Side-chain edits in a nanobody designed against a DUF3592 domain protein

The target was a DUF3592 domain-containing protein from Sphingomonadales.

Target sequence: MMKLSKAWMPAFALAIGAVAAPAVAHHSFAMFDRSEEKTITGVVGKFAWTNPHVMIDMSVKDKQGNSARYRIESASVNILMREGWRVGAIKSGDRITVVYNPLKDGRRGGLLVKVRLADGTVLNG

Starting nanobody, numbered sequentially along the chain: DVQLVESGGGLVQPGGSLRLSCAASESIFSGSRMAWYRQGPGEQRELVAVIFYRGSTEYADSVKGRFTISRDNAKNMVYLLMSNLRPEDTAVYYCNRFSGGPWGQGTQVTVSS

The two are predicted to dock like this:
Amino acid sequence: MMKLSKAWMPAFALAIGAVAAPAVAHHSFAMFDRSEEKTITGVVGKFAWTNPHVMIDMSVKDKQGNSARYRIESASVNILMREGWRVGAIKSGDRITVVYNPLKDGRRGGLLVKVRLADGTVLNG
Amino acid sequence: DVQLVESGGGLVQPGGSLRLSCAASESIFSGSRMAWYRQGPGEQRELVAVIFYRGSTEYADSVKGRFTISRDNAKNMVYLLMSNLRPEDTAVYYCNRFSGGPWGQGTQVTVSS
């Protein structure tokens, strides 16, 4: 079996004078209607203190008494800690009021603006 | 009727620097995540930088390492220090809450040799 030898390949001149369109990293903000704020009050099902986004799952009763599940996205753990949040600030079973920017596609949930806790404490997203 | 007032734009050569300022009403500013946006000719407005109330920041990839957002909560001011400017940074720059609201007139930045 002959040993393969690598020929020296000349560089191809690819001049990419790319006008880089600004790379909009996805789109996690593009899915939210940030021109609108909605407010819900309900009971926390899960408070997920994890990266890349802290998440609040909560149940809100509608006018017929049915529970509807909402999922609220926030910033990373590191950002929220620097902004004064603590793990355990919100617990399963807590009654909270959330202001959020809704999802454009109408699903229940959105991007956190702020949370009011039962004791009156306000956490800003 | 209080609004957002952007200033500090101008004409600068590639590699140059500018510092943008934004005066915001207290009702817009207090407790809010603030941001700089930009809109180039024929383009949609895009997010450039975000600053949280206590100073945490995030940047679009296209400006990381070149732009610095800052805020002065006592004065209700937001700033954008732009360094190593490139022609593609040419745009009208706007300040607002991250969650939006009424827009100011913006400030024009033009990077041209």

All structures and outcomes here were computed, and none was checked by experiment.

The first trial changed the binder's arginine 97 to lysine, in CDR3, and was predicted to be neutral. Both side chains formed a salt bridge with target Glu37, suggesting that either positive group could serve. The starting design remained the parent sequence.

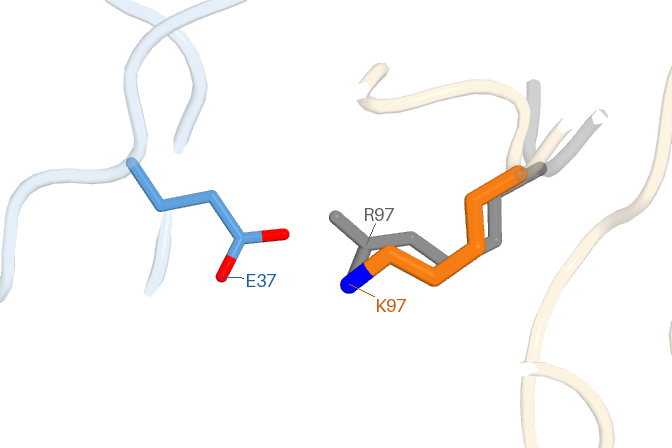
Arginine 97 to lysine beside target Glu37, with the old side chain gray, the new one orange and target residues blue. Only one of the repeated predictions is pictured each time, with dashes for its possible hydrogen bonds; some don't hold up in repeat predictions, and the text doesn't count them.

Changing glycine 55 to proline, in CDR2, was predicted to be strongly deleterious. The glycine backbone had hydrogen-bonded to target Glu83, whereas the variant could not be placed reliably. Proline lacks an amide hydrogen and restricts the backbone, and either property could have disrupted this loop.

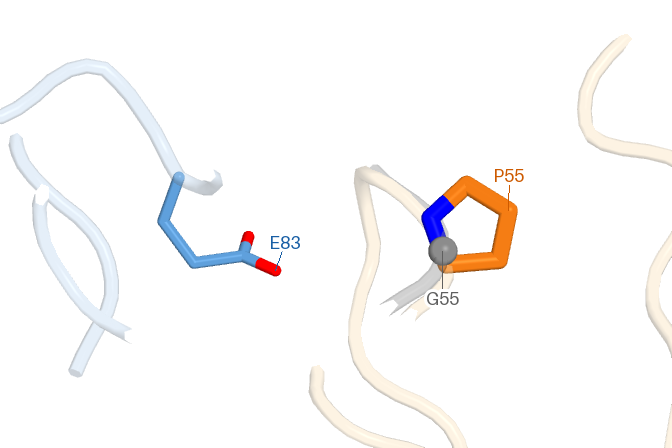
Glycine 55 to proline near target Glu83.

The edit of arginine 33 to serine, in CDR1, was predicted to be strongly deleterious. Arginine had hydrogen-bonded to the backbone of Gly125, the target's last residue. Serine was probably too short to reach it, and no dependable binding arrangement emerged.

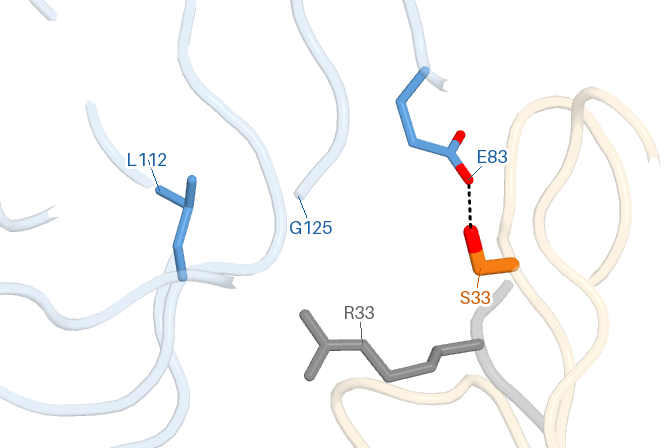
Arginine 33 to serine with target Glu83, Leu112 and Gly125.

The next trial combined the binder's phenylalanine 29 to leucine, phenylalanine 52 to arginine, phenylalanine 98 to tyrosine and serine 99 to lysine. The prediction was strongly deleterious, with the complex left uncertain. Phe52 had rested on target Ala75, Ile79, Glu83 and Gly125, and Phe98 on target Phe29, Arg34 and Leu111. Ser99 had hydrogen-bonded to target Glu37, while the binder's own Phe29 had made no lasting contact. A charge on the partly hydrophobic patch under position 52 was a plausible cause, but no edit was isolated.

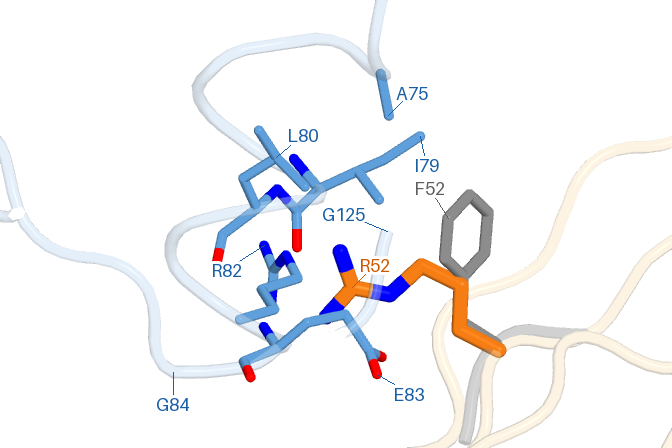
Phenylalanine 52 to arginine with target Ala75, Ile79, Glu83 and Gly125.

Glycine 55 to serine, serine 56 to threonine, tyrosine 59 to leucine and arginine 97 to lysine were together predicted to be beneficial, and the variant became the parent sequence. Thr56 kept serine's hydrogen bonds to target Glu83 and added packing against Ile79, Arg82 and Glu83, as might be expected from an extra methyl group. Ser55 gave up its backbone bond to Glu83, Lys97 kept the salt bridge, and position 59 stayed clear of the target. The binder shifted, bringing Tyr53 against target Asn124. The gain could be credited only to the combination.

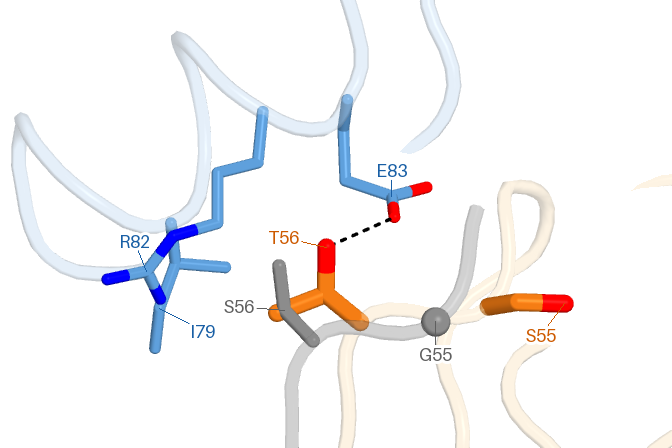
Serine 56 to threonine and glycine 55 to serine with target Ile79, Arg82 and Glu83.

Pairing glycine 31 to asparagine with lysine 97 to glutamate was predicted to be deleterious. CDR1 position 31 only grazed the target near Asn124, before and after. Glu97, however, replaced the salt bridge with a like charge beside target Glu37. Repulsion was the likelier explanation, although the binder also moved and its Arg33 gained a bond to the backbone of target Leu112.

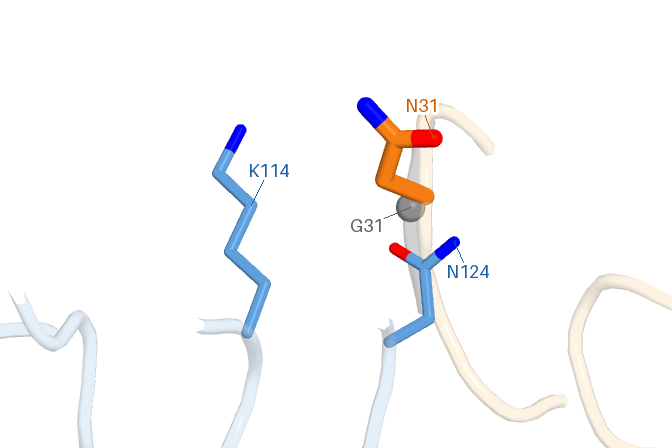
Glycine 31 to asparagine with target Lys114 and Asn124.

A deleterious effect was predicted for glycine 31 to proline together with tyrosine 53 to asparagine. In a shifted complex, Pro31 settled against target Asn124, while Asn53 lost tyrosine's contact there and kept the backbone bond to Glu83. This exchange did not reveal which edit was responsible.

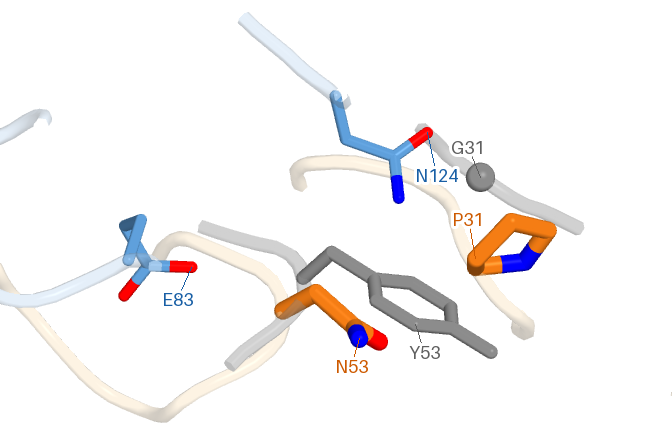
Tyrosine 53 to asparagine and glycine 31 to proline with target Glu83 and Asn124.

On its own, tyrosine 53 to arginine was predicted to be deleterious. The backbone bond to target Glu83 survived, but the new charge formed no salt bridge and the packing on Asn124 disappeared. The binder moved, with Arg33 bonding to the backbone of target Leu112 and Leu47 meeting target Phe29, apparently without making up the loss.

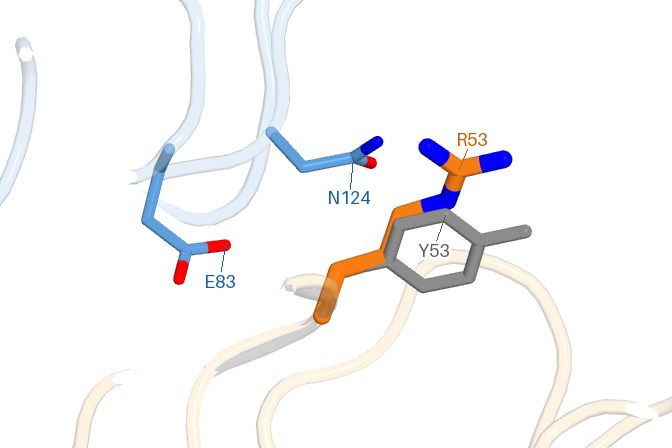
Tyrosine 53 to arginine with target Glu83 and Asn124.

Phenylalanine 98 to valine, in CDR3, was predicted to be neutral, and the parent sequence was kept. The binder repositioned, and valine still lay against target Phe29 but lost the packing and backbone bond with Arg34. An aromatic ring was apparently not essential here.

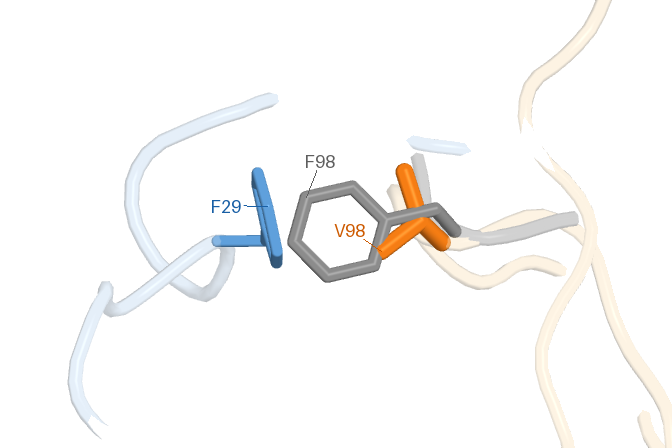
Phenylalanine 98 to valine beside target Phe29.

For arginine 54 to tyrosine, the prediction was deleterious. Arginine had lain along target Glu83 and bonded to it through the backbone, while the variant's placement was unreliable. A flexible, positive side chain may have suited this acidic neighbor better than a rigid ring.

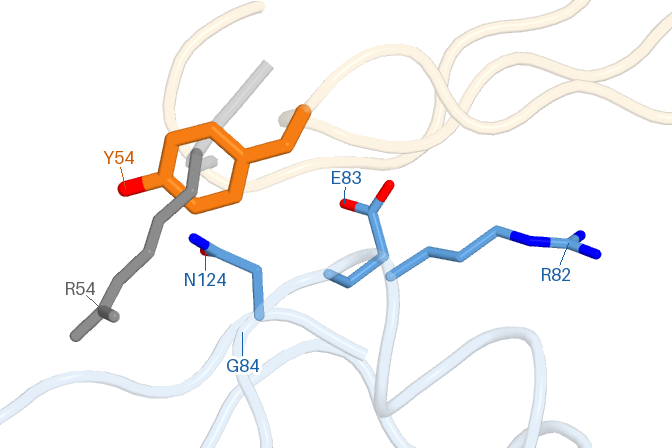
Arginine 54 to tyrosine with target Arg82, Glu83 and Gly84.

Phenylalanine 98 to leucine was predicted to be strongly deleterious. No credible complex was obtained to replace the ring's contacts with target Phe29 and Arg34. Since the smaller valine had been tolerated, neither size nor lost aromaticity accounted for this, and the contacts left it unexplained.

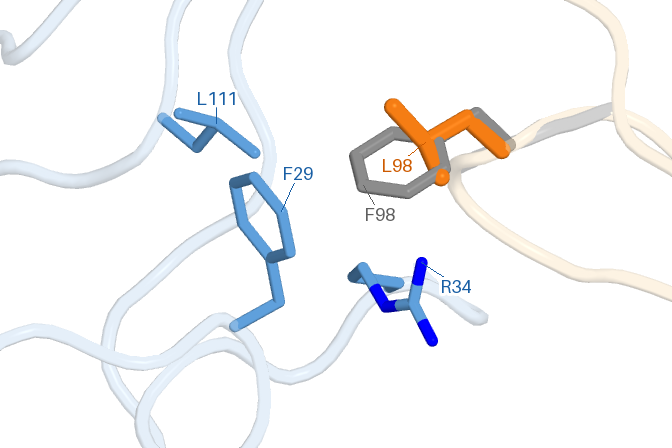
Phenylalanine 98 to leucine with target Phe29, Arg34 and Leu111.

Serine 55 to glycine, combined with glutamate 58 to isoleucine, was predicted to be beneficial, and both edits were carried forward. Gly55 regained the backbone bond to target Glu83. Ile58 put a nonpolar group beside target Ile79, though it touched more lightly than glutamate had. As the binder shifted, Arg33 bonded to the backbone of target Leu112 and Tyr53 eased away from Asn124. The restored bond and the removed charge might each have helped.

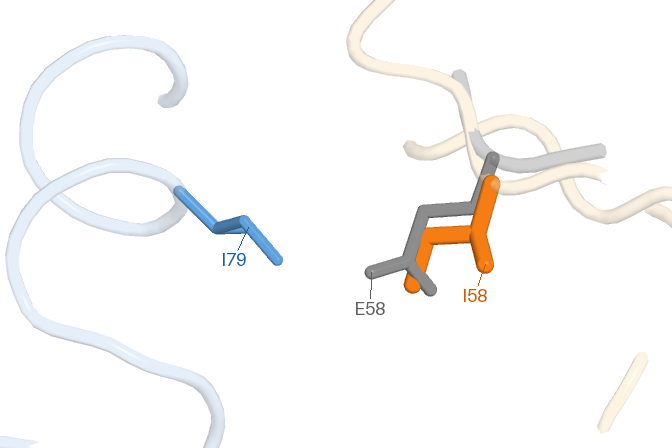
Glutamate 58 to isoleucine beside target Ile79.

A beneficial effect was predicted for glycine 100 to asparagine, in CDR3, which entered the parent sequence. Glycine had only brushed target Arg34, whereas asparagine packed against it and hydrogen-bonded to its backbone. The amide seemed well matched to this exposed loop. Elsewhere, the binder's Ser99 lost its bond to target Glu37, and Thr56 renewed its contact with Arg82.

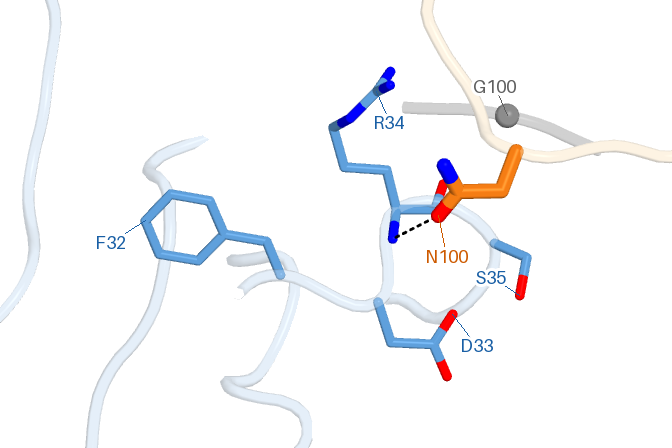
Glycine 100 to asparagine with target Phe32, Asp33, Arg34 and Ser35.

Tyrosine 53 to serine was predicted to be beneficial and was retained. Serine gave up the ring's intermittent packing on target Asn124, kept the backbone bond to Glu83 and added a side-chain bond to it. Asparagine and arginine had made no such bond, suggesting that a short hydroxyl side chain fitted Glu83 particularly well.

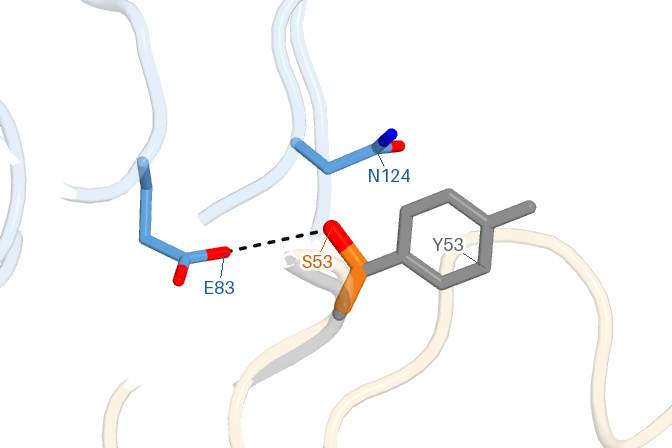
Tyrosine 53 to serine with target Glu83 and Asn124.

Threonine 56 to aspartate with glycine 101 to glutamine was predicted to be strongly deleterious. Asp56 formed a salt bridge with target Arg82 but lost threonine's hydrogen bonds to Glu83, and Gln101 lost glycine's slight contact with target Ser35. The binder shifted, detaching Gly55 from Glu83 and Asn100 from Arg34, despite new contacts by its Leu47, Phe98 and Ser99. A carboxylate among the groups holding Glu83 was probably repelled, though the edits were not separated.

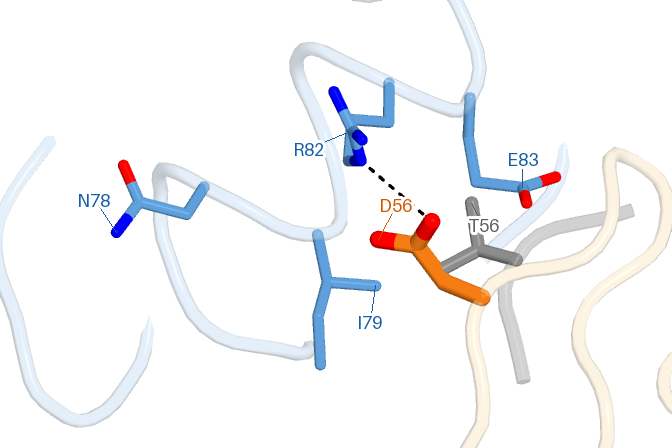
Threonine 56 to aspartate with target Ile79, Arg82 and Glu83.

The prediction was strongly deleterious for the combination of arginine 33 to isoleucine, serine 53 to glycine, glycine 55 to glutamine and phenylalanine 98 to methionine. The variant had no well-defined placement. Its edits removed the groups that had bonded to target Leu112 and Glu83 from positions 33 and 53, and altered other contacts with Glu83, Phe29 and Arg34. Any of them could have contributed.

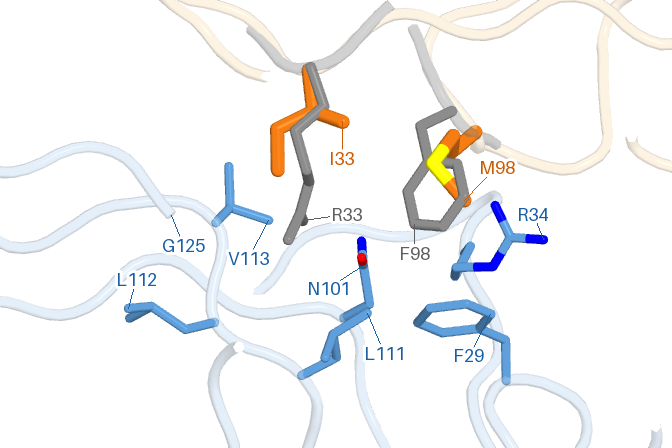
Phenylalanine 98 to methionine and arginine 33 to isoleucine with target Phe29, Arg34, Leu112 and Gly125.

Phenylalanine 52 to aspartate, arginine 54 to asparagine, asparagine 100 to tyrosine and glycine 101 to serine were jointly predicted to be strongly deleterious. Again the complex was unresolved. The edits replaced the ring on target Ala75 and Ile79 with an acid close to Glu83, and removed the side chains lying on Glu83 and Arg34, while position 101 had scarcely met the target. Their separate costs were unknown.

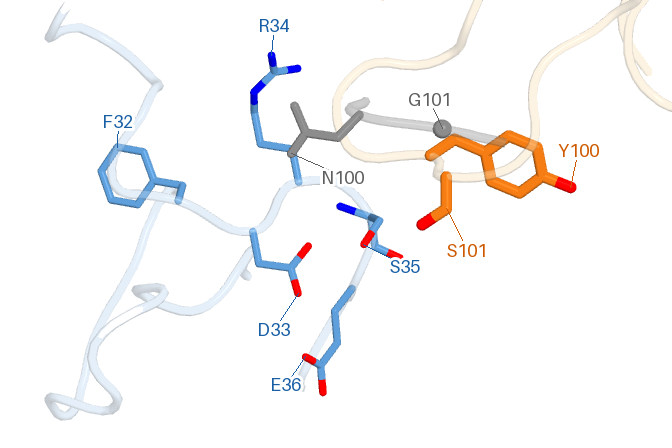
Asparagine 100 to tyrosine and glycine 101 to serine with target Asp33, Arg34 and Ser35.

Serine 53 to proline was predicted to be deleterious. Proline packed on target Asn124 but, having neither an amide hydrogen nor a hydroxyl, lost the bonds to Glu83. The binder's Thr56 also left target Arg82. Bonding to Glu83 therefore seemed more valuable than touching Asn124.

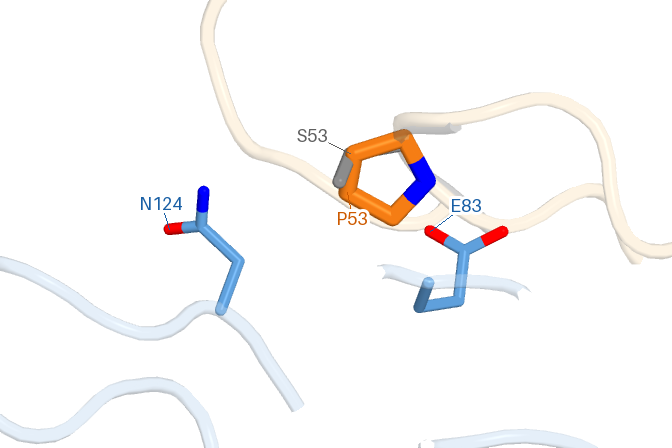
Serine 53 to proline with target Glu83 and Asn124.

The best design was the parent sequence established by tyrosine 53 to serine. It differed from the start at Ser53, Thr56, Ile58, Leu59, Lys97 and Asn100, and its confidently modelled interface was predicted to be far better.

Final sequence: DVQLVESGGGLVQPGGSLRLSCAASESIFSGSRMAWYRQGPGEQRELVAVIFSRGTTILADSVKGRFTISRDNAKNMVYLLMSNLRPEDTAVYYCNKFSNGPWGQGTQVTVSS

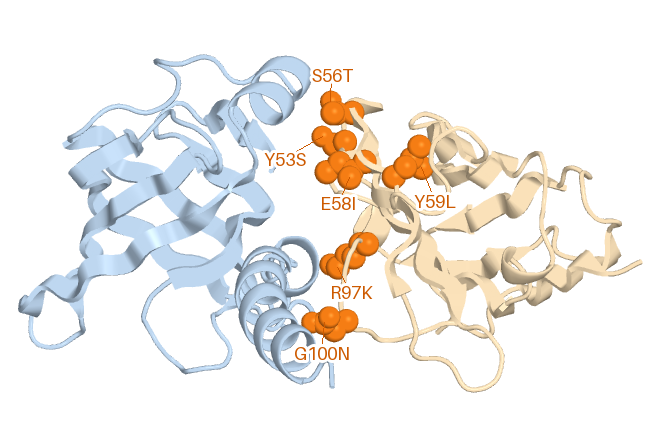
The final complex, with the target pale blue, the binder pale orange and the side chains that differ from the start as orange spheres.

The predictions favored a CDR2 loop that surrounded target Glu83 with hydrogen bonds, using small hydroxyl side chains at binder positions 53 and 56, arginine at 54 and glycine at 55. Beside it, Phe52 and Ile58 supplied nonpolar cover for target Ile79, although neither was tested alone. The long Arg33 reached the target backbone at Leu112 and lay against Gly125, and framework Tyr37 bonded to target Arg34. In CDR3, the predictions favored a positive charge at 97 for target Glu37, phenylalanine or valine at 98 for target Phe29, and asparagine at 100 for the backbone of target Arg34. They disfavored proline at 53 or 55, arginine at 53, tyrosine at 54, serine at 33 and leucine at 98. On the evidence of combined edits only, they also argued against a charge at 52 and acidic side chains facing Glu83 or Glu37.